# Nanobody replacements against a *Thiohalorhabdus denitrificans* protein

The target is a nucleotidyltransferase domain-containing protein from *Thiohalorhabdus denitrificans*.

Target sequence: MVRTIASSPGQPIPERVQEVALLAAAAVREELGPGARVVWFGSWPRGQARPRSDLDLGVERDPAISPGELAKARERLEDLPTLYSVDLVDLGEAGPTLREEVEREGMAL

Starting nanobody (VHH), numbered sequentially along the chain: QVQLQESGGGLVQAGGSLRLSCAASGSVFSGNLVGWYRQAPGKQREFVAISHRGVTAYAGSVKGRFTISRDNAKNTVYLQMNSLEPEDTAVYYCNVFVNNEDYWGQGTQVTVSA

Co-folded model of the target and the binder:
Amino acid sequence: MVRTIASSPGQPIPERVQEVALLAAAAVREELGPGARVVWFGSWPRGQARPRSDLDLGVERDPAISPGELAKARERLEDLPTLYSVDLVDLGEAGPTLREEVEREGMAL
Amino acid sequence: QVQLQESGGGLVQAGGSLRLSCAASGSVFSGNLVGWYRQAPGKQREFVAISHRGVTAYAGSVKGRFTISRDNAKNTVYLQMNSLEPEDTAVYYCNVFVNNEDYWGQGTQVTVSA
């Protein structure tokens, strides 16, 4: 089960990075709809990030996200006022290795 | 030089509402990340609400009860706080992030009595 930021107070992740992640998830949902499930994974939730590490977000939705919708969501993320790069991955298209990583280490946004 | 001033704090009973305002000395909020933060005695300052270009996000503890908004014509950002709880007692600060720097107001005290 994927944990949430709200259920993990005192995470070693810097507050500004958490704010960027939450704002990014909100931006993705504005583009893809409130039914889009957004999960934060990768080095930050693992506790292995360097100060400028990218934020890795996964998204999934039913019905499936089209390539055009995904591109627009990525463009929306480029507008964020941050030094951090936010990578967006469609979990509906992800292989089993990535899906297992998200389930094991991901944080629901 | 960015200058921010919070107002609207005070004493309120649990379940009550307050609206905080943050006025800026210039047109600094449009297009920039703005936010509300709070600090209770003996605790670290914590994020409450943020907004950027119409997109908003909230700390889990306040989601559904607090609303950040802005009036660009007045160079003012607001925090509407409903269903206040004693745990919301803190000094509330507004913030704007401009040119990779955080600018903070002086803070306004909110006290919620049981």

Every structure and outcome here is a computed prediction, with no binding measurements behind it.

## Asn95Leu

Asn95Leu, in the binder's CDR3, ranks far lower than the starting design, which remains the baseline. Asn95 only grazes target Arg16, yet with leucine the binder cannot be placed reliably. A hydrophobic side chain may be a poor neighbor for the charged arginine.

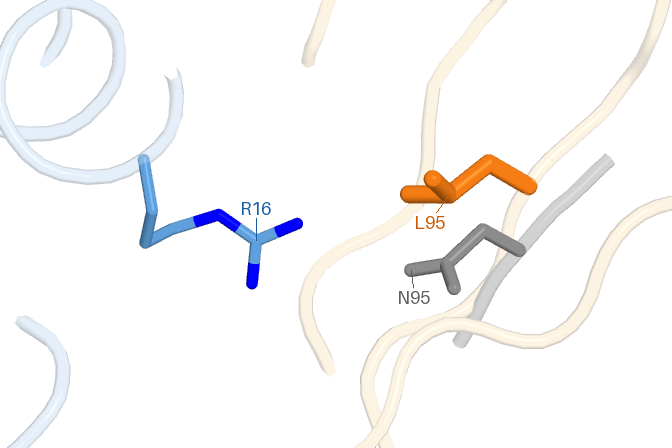
Binder Asn95Leu beside target Arg16, with the old side chain gray, the new one orange and the target residue blue. In every panel, a dashed line is a polar contact in that particular model; the text goes by what most predictions agree on, which may be fewer bonds.

## His52Tyr + Asp102Phe

His52Tyr + Asp102Phe ranks far lower and is dropped. In the baseline, CDR2 His52 rests against target Leu23, Leu80 and Pro81, while CDR3 Asp102 forms a salt bridge with target Arg16. The candidate yields no dependable complex. Phenylalanine cannot pair with a positive charge, and tyrosine may crowd the histidine's site, so either could be responsible.

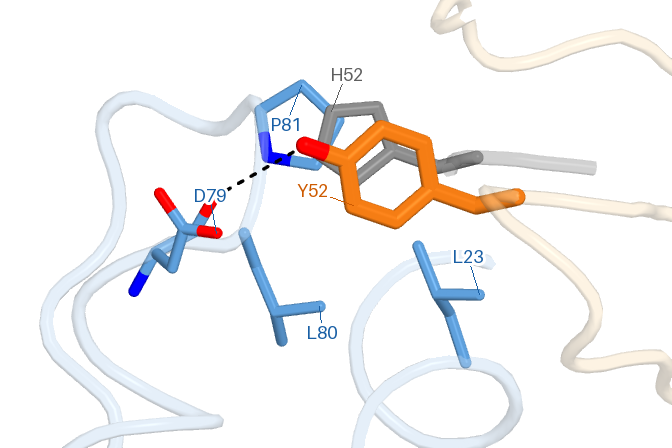
Binder His52Tyr with target Leu23, Asp79, Leu80 and Pro81.

## Ser30Arg + Gly54Ser

With Ser30Arg + Gly54Ser, the candidate ranks far higher and becomes the baseline. Neither serine nor arginine at CDR1 position 30 keeps a steady contact with the target. In CDR2, Gly54 has none either, but Ser54 hydrogen bonds to Glu30 on a target helix. A hydroxyl suits that carboxylate, making serine the likelier contributor, although the replacements are not tested separately.

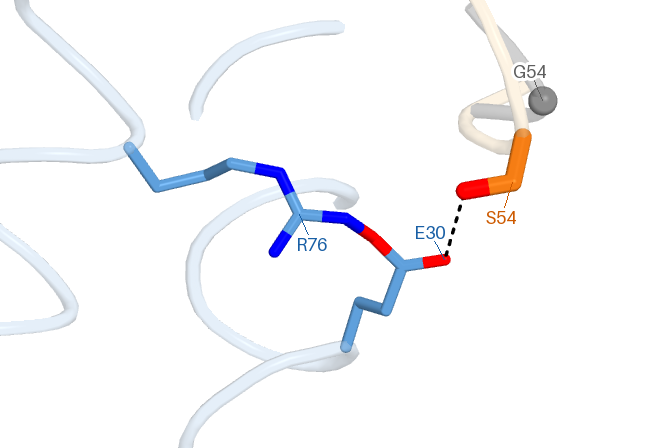
Binder Gly54Ser with target Glu30 and Arg76.

## His52Thr + Phe97Tyr

His52Thr + Phe97Tyr ranks lower than the new baseline and is not kept. Binder His52 lies against target Leu80 and Pro81, whereas threonine meets Leu23 and Pro81. In CDR3, the ring at 97 trades target Leu83 for Arg16. Binder Ser54 also loses its hydrogen bond to target Glu30, suggesting that the cost extends beyond the replaced residues.

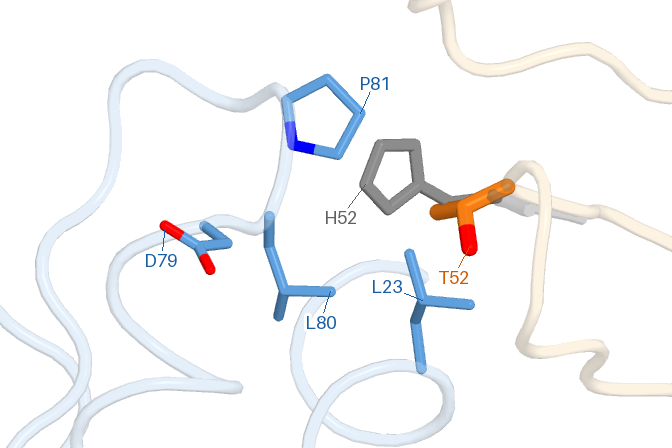
Binder His52Thr with target Leu23, Asp79, Leu80 and Pro81.

## Leu33Lys + Ser54Ala + Phe97Leu

The candidate carrying Leu33Lys + Ser54Ala + Phe97Leu ranks far lower, so the baseline stands. Its placement is uncertain, leaving only the old contacts to reason from. CDR1 Leu33 brushes target Arg16, Leu23 and Pro81, where lysine could meet charge repulsion. Alanine lacks the hydroxyl that bonds to target Glu30, and Leu97 lacks the ring that meets target Leu83.

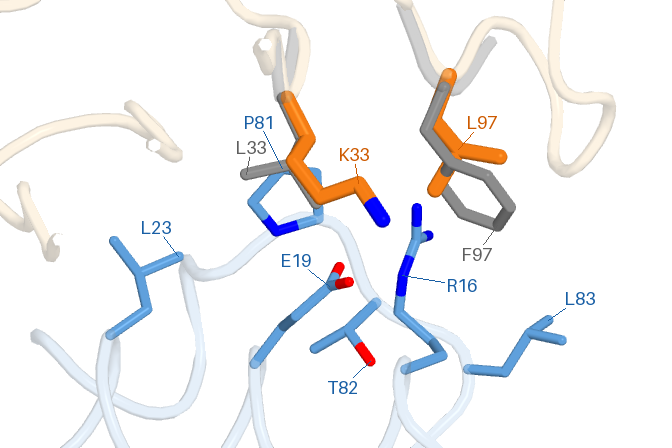
Binder Leu33Lys + Phe97Leu, laid onto the baseline's pose, with target Arg16, Glu19, Leu23, Pro81, Thr82 and Leu83.

## Leu33Gly + Ile50Leu

Leu33Gly + Ile50Leu ranks far lower and is set aside. Binder Leu33 has only light contacts, while CDR2 Ile50 sits against Glu19 and Leu23 on the target helix. No reliable arrangement emerges after the change. Glycine may leave a gap or loosen CDR1, and leucine, though as hydrophobic as isoleucine, branches differently and may fit less well.

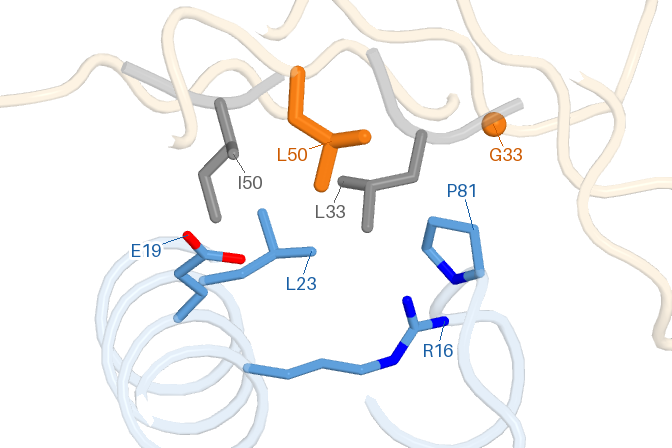
Binder Leu33Gly + Ile50Leu with target Arg16, Glu19, Leu23 and Pro81.

## Leu33Ser + Ile50Ser + Ser54Gly

Combining Leu33Ser + Ile50Ser + Ser54Gly gives a candidate that ranks far lower, and the baseline stays. The binder again has no trustworthy position on the target. The serines remove hydrophobic surface near target Leu23, and the return to glycine removes the side chain that bonds to target Glu30. Any of these losses could contribute.

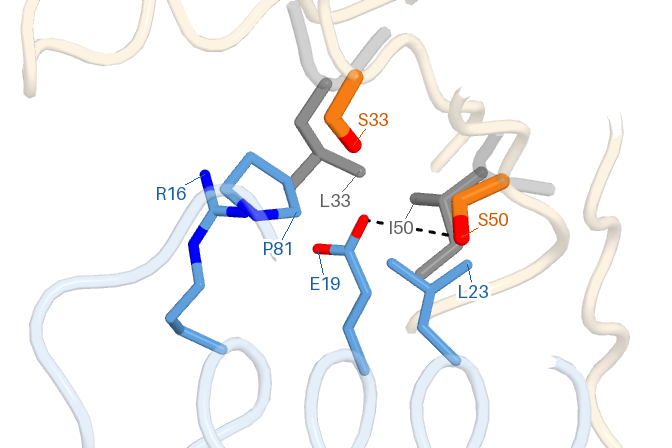
Binder Leu33Ser + Ile50Ser with target Arg16, Glu19, Leu23 and Pro81.

## Phe97Trp

Phe97Trp ranks about level with the baseline and is not adopted. Binder Phe97 leans on target Leu83, and the larger tryptophan spreads over Pro81, Thr82 and Leu83 of the same loop. There appears to be room for a bigger ring, but wider coverage brings no predicted advantage.

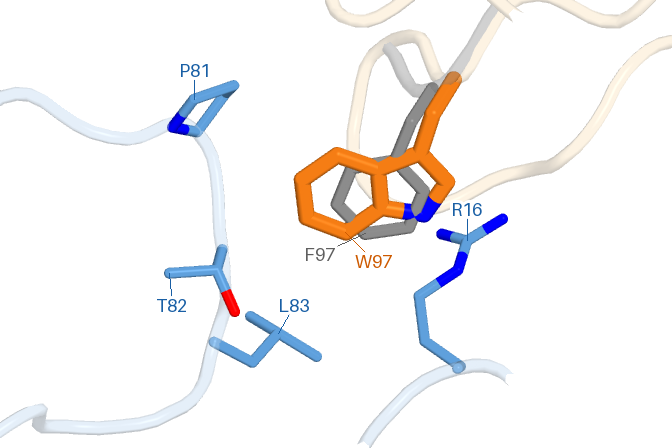
Binder Phe97Trp with target Arg16, Pro81, Thr82 and Leu83.

## Gly31Asp

Gly31Asp, in CDR1, ranks higher and joins the baseline. Glycine and aspartate alike only skim target Pro81, so the contacts do not explain the gain. Aspartate allows fewer backbone conformations than glycine and might steady the loop.

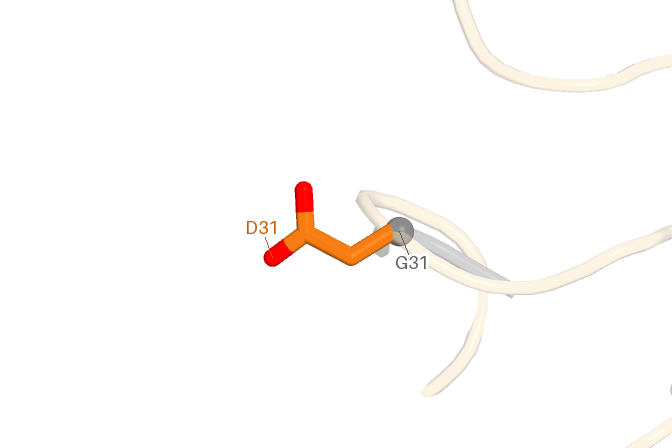
Binder Gly31Asp, with no target residue near enough to be drawn.

## Ile50Met + Ser51Tyr + Ser54Arg

The CDR2 combination Ile50Met + Ser51Tyr + Ser54Arg ranks lower and is discarded. Met50 keeps isoleucine's contact with target Leu23 and adds Glu19, while Tyr51 loses serine's faint touch on Leu23. Arg54 turns the hydrogen bond with target Glu30 into a salt bridge.

Elsewhere, binder Leu33 and Phe97 gain packing, but framework Tyr37 loses its hydrogen bond to target Arg16, and binder Phe47 and His52 part from target Glu15 and Leu80, respectively. These losses may outweigh the new charge pair.

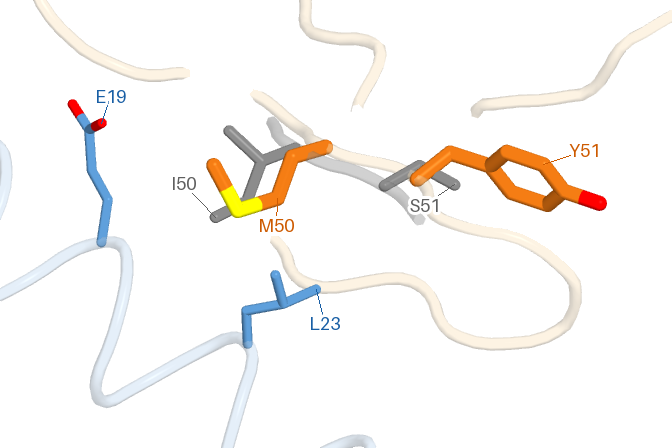
Binder Ile50Met + Ser51Tyr with target Glu19 and Leu23.

## Ala57Phe + Asn100Trp

Ala57Phe + Asn100Trp ranks far lower, leaving the baseline unchanged. CDR2 Ala57 fits against target Leu22 and Leu23, but phenylalanine retains only Leu22. CDR3 Asn100 contacts target Leu83, and tryptophan extends this to target Arg52 and Tyr84.

Binder Leu33, Asn95 and Phe97 now engage target Arg16, while binder His52 loses its hydrogen bonds to target Arg76 and binder Phe47 leaves target Glu15. The added bulk may shift the binder at the expense of its CDR2 anchoring.

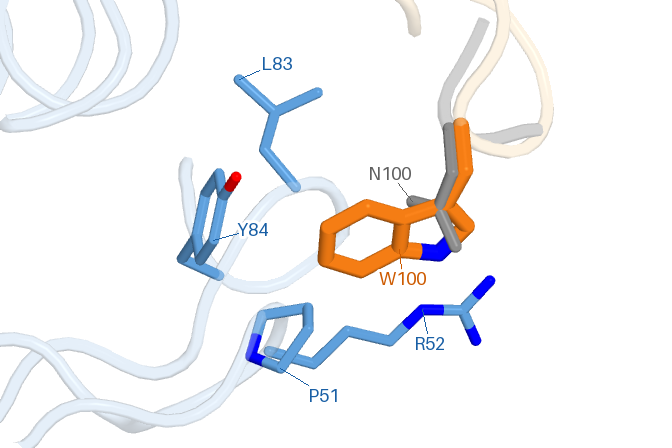
Binder Asn100Trp, with the old binder laid onto the new pose, beside target Pro51, Arg52, Leu83 and Tyr84.

## Ser54His + Phe97Tyr

With Ser54His + Phe97Tyr, the candidate ranks lower and is not carried forward. His54 makes only glancing contact with target Glu30 in place of serine's hydrogen bond. Tyr97 exchanges packing against target Leu83 for light touches on Arg16, Pro81, Thr82 and Leu83. Binder His52 also loses its hold on target Arg76 and Asp79, which suggests a disturbed CDR2.

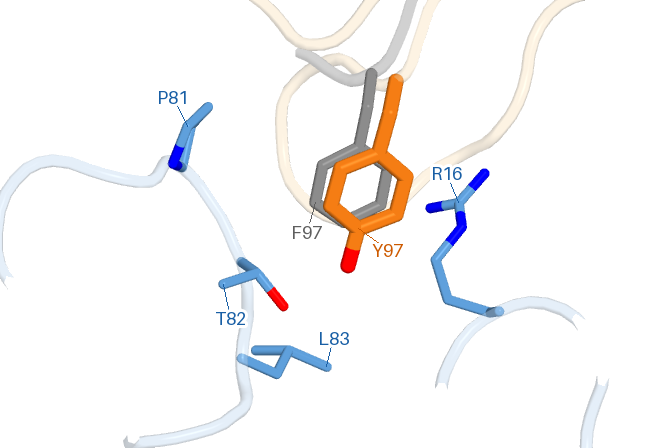
Binder Phe97Tyr with target Arg16, Pro81, Thr82 and Leu83.

## Ser54His

On its own, Ser54His ranks lower, so serine stays. The hydrogen bond to target Glu30 again fades to a light touch, and binder His52 again loses its hydrogen bonds to target Arg76 and its packing against Asp79. This replacement is therefore enough to cause those losses without Phe97Tyr, perhaps because the ring displaces the loop.

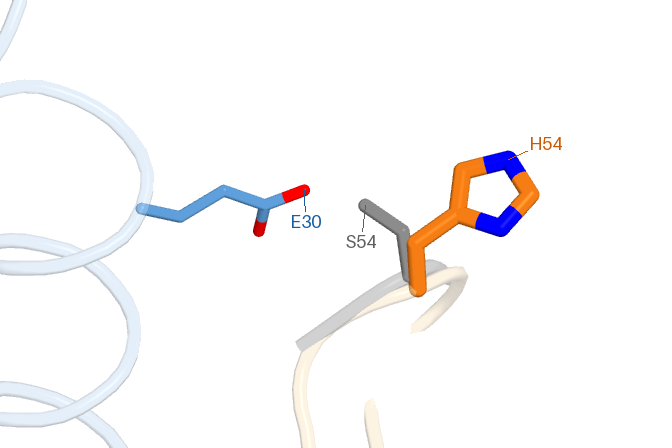
Binder Ser54His with target Glu30.

## Ser54Tyr

Ser54Tyr also ranks lower than the baseline and is dropped. Tyrosine has a hydroxyl, yet it keeps neither the bond to target Glu30 nor any other lasting contact. Target Asp79 loses both its packing with binder His52 and its salt bridge with binder Arg53. The hydroxyl seems useful when held close to the backbone, as in serine.

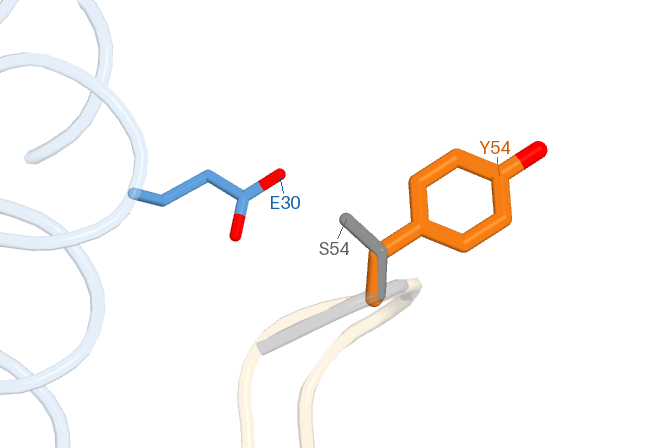
Binder Ser54Tyr with target Glu30.

## His52Lys + Ser54Asn

His52Lys + Ser54Asn ranks far lower, and neither replacement is kept. Binder His52 hydrogen bonds to target Arg76, partly through backbone, and nestles against Asp79, Leu80 and Pro81. Lysine retains only Pro81. Asn54 gives up the bond to target Glu30 and merely grazes Arg76.

Binder Phe97 gains contact with target Arg16, but the Tyr37 hydrogen bond to that arginine disappears, as do the links from binder Arg53 to target Asp79 and binder Asn100 to target Leu83. Polarity alone appears insufficient in this part of CDR2, and shape probably matters too.

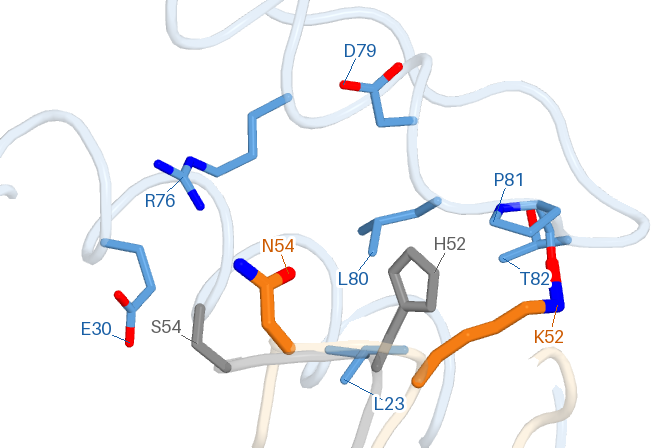
Binder His52Lys + Ser54Asn with target Leu23, Glu30, Arg76, Asp79, Leu80, Pro81 and Thr82.

## Thr56Pro + Phe97Tyr + Asp102Tyr

The candidate with Thr56Pro + Phe97Tyr + Asp102Tyr ranks far lower, and the baseline holds. CDR2 Thr56 lightly contacts target Leu23 and Ala26, and proline keeps only the latter. The ring at 97 moves from target Leu83 to Pro81, while Tyr102 offers target Arg16 a hydrogen bond in place of a salt bridge.

Although binder Leu33 and His52 gain some packing, hydrogen bonds are lost from binder Tyr37 to target Arg16 and from His52 to target Arg76. Removing the charge at 102 is a plausible cost, but it cannot be separated from the other replacements.

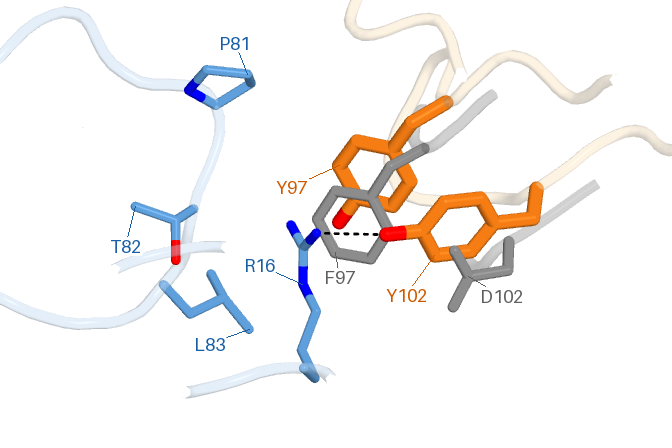
Binder Phe97Tyr + Asp102Tyr with target Arg16, Pro81, Thr82 and Leu83.

## Thr56Ala + Tyr58Phe + Asn100Ser

Thr56Ala + Tyr58Phe + Asn100Ser ranks higher and becomes the baseline. Binder position 56 stays in marginal contact with target Leu23 and Ala26, as does position 58 with target Leu22. Ser100 touches target Leu83 more lightly than asparagine does. The new packing comes from unchanged binder Leu33, which settles against target Pro81 and Thr82. Trimming peripheral side chains may allow that closer fit, though no single replacement can take the credit.

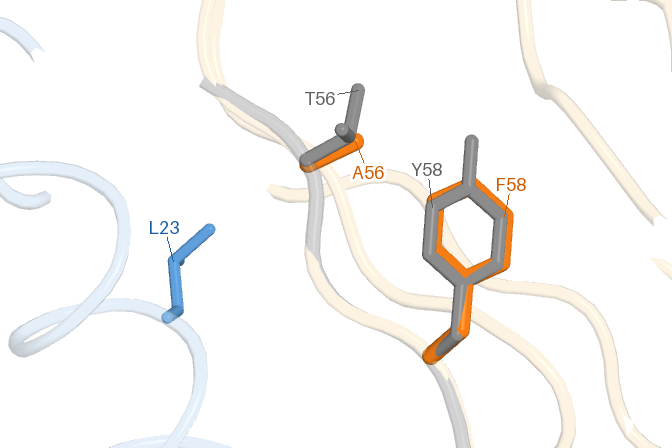
Binder Thr56Ala + Tyr58Phe with target Leu23.

## Ser30Arg + Gly31Asp + Gly54Ser + Thr56Ala + Tyr58Phe + Asn100Ser

This last baseline is the best design overall. It ranks far higher than the starting nanobody, and its interface is predicted with confidence.

Final sequence: QVQLQESGGGLVQAGGSLRLSCAASGSVFRDNLVGWYRQAPGKQREFVAISHRSVAAFAGSVKGRFTISRDNAKNTVYLQMNSLEPEDTAVYYCNVFVNSEDYWGQGTQVTVSA

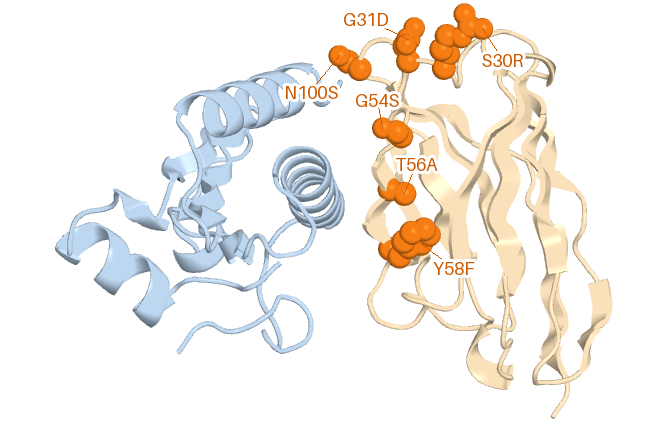
The whole final complex, with the target pale blue, the binder pale orange and side chains that differ from the start as orange spheres.

## What the predictions favor against this target

The predictions favor a hydrophobic center bordered by well-placed polar groups. Binder Phe47, Ile50, Val55 and the small Ala57 cover the target helix around Leu22 and Leu23. Binder Leu33 and an aromatic residue at 97 cover the target loop from Pro81 to Leu83, with phenylalanine and tryptophan ranking alike.

Around that center, binder Tyr37 hydrogen bonds to target Arg16 and Glu19, and acidic Asp102 pairs with the same arginine. In CDR2, the favored arrangement has histidine at 52 bonding to target Arg76, arginine at 53 pairing with target Asp79, and a compact serine at 54 bonding to target Glu30. Aspartate is preferred to glycine at binder position 31, and smaller side chains at 56, 58 and 100 are favored as a group.

The clearest things to avoid in the binder are histidine or tyrosine at 54 and leucine at 95, each of which ranks lower alone. Replacing Leu33, Ile50, His52 or Asp102, putting tyrosine at 97, or adding large rings at 57 and 100 is also disfavored, though only combinations show this. Added contacts tend not to improve predicted binding when they come at the cost of the existing polar links.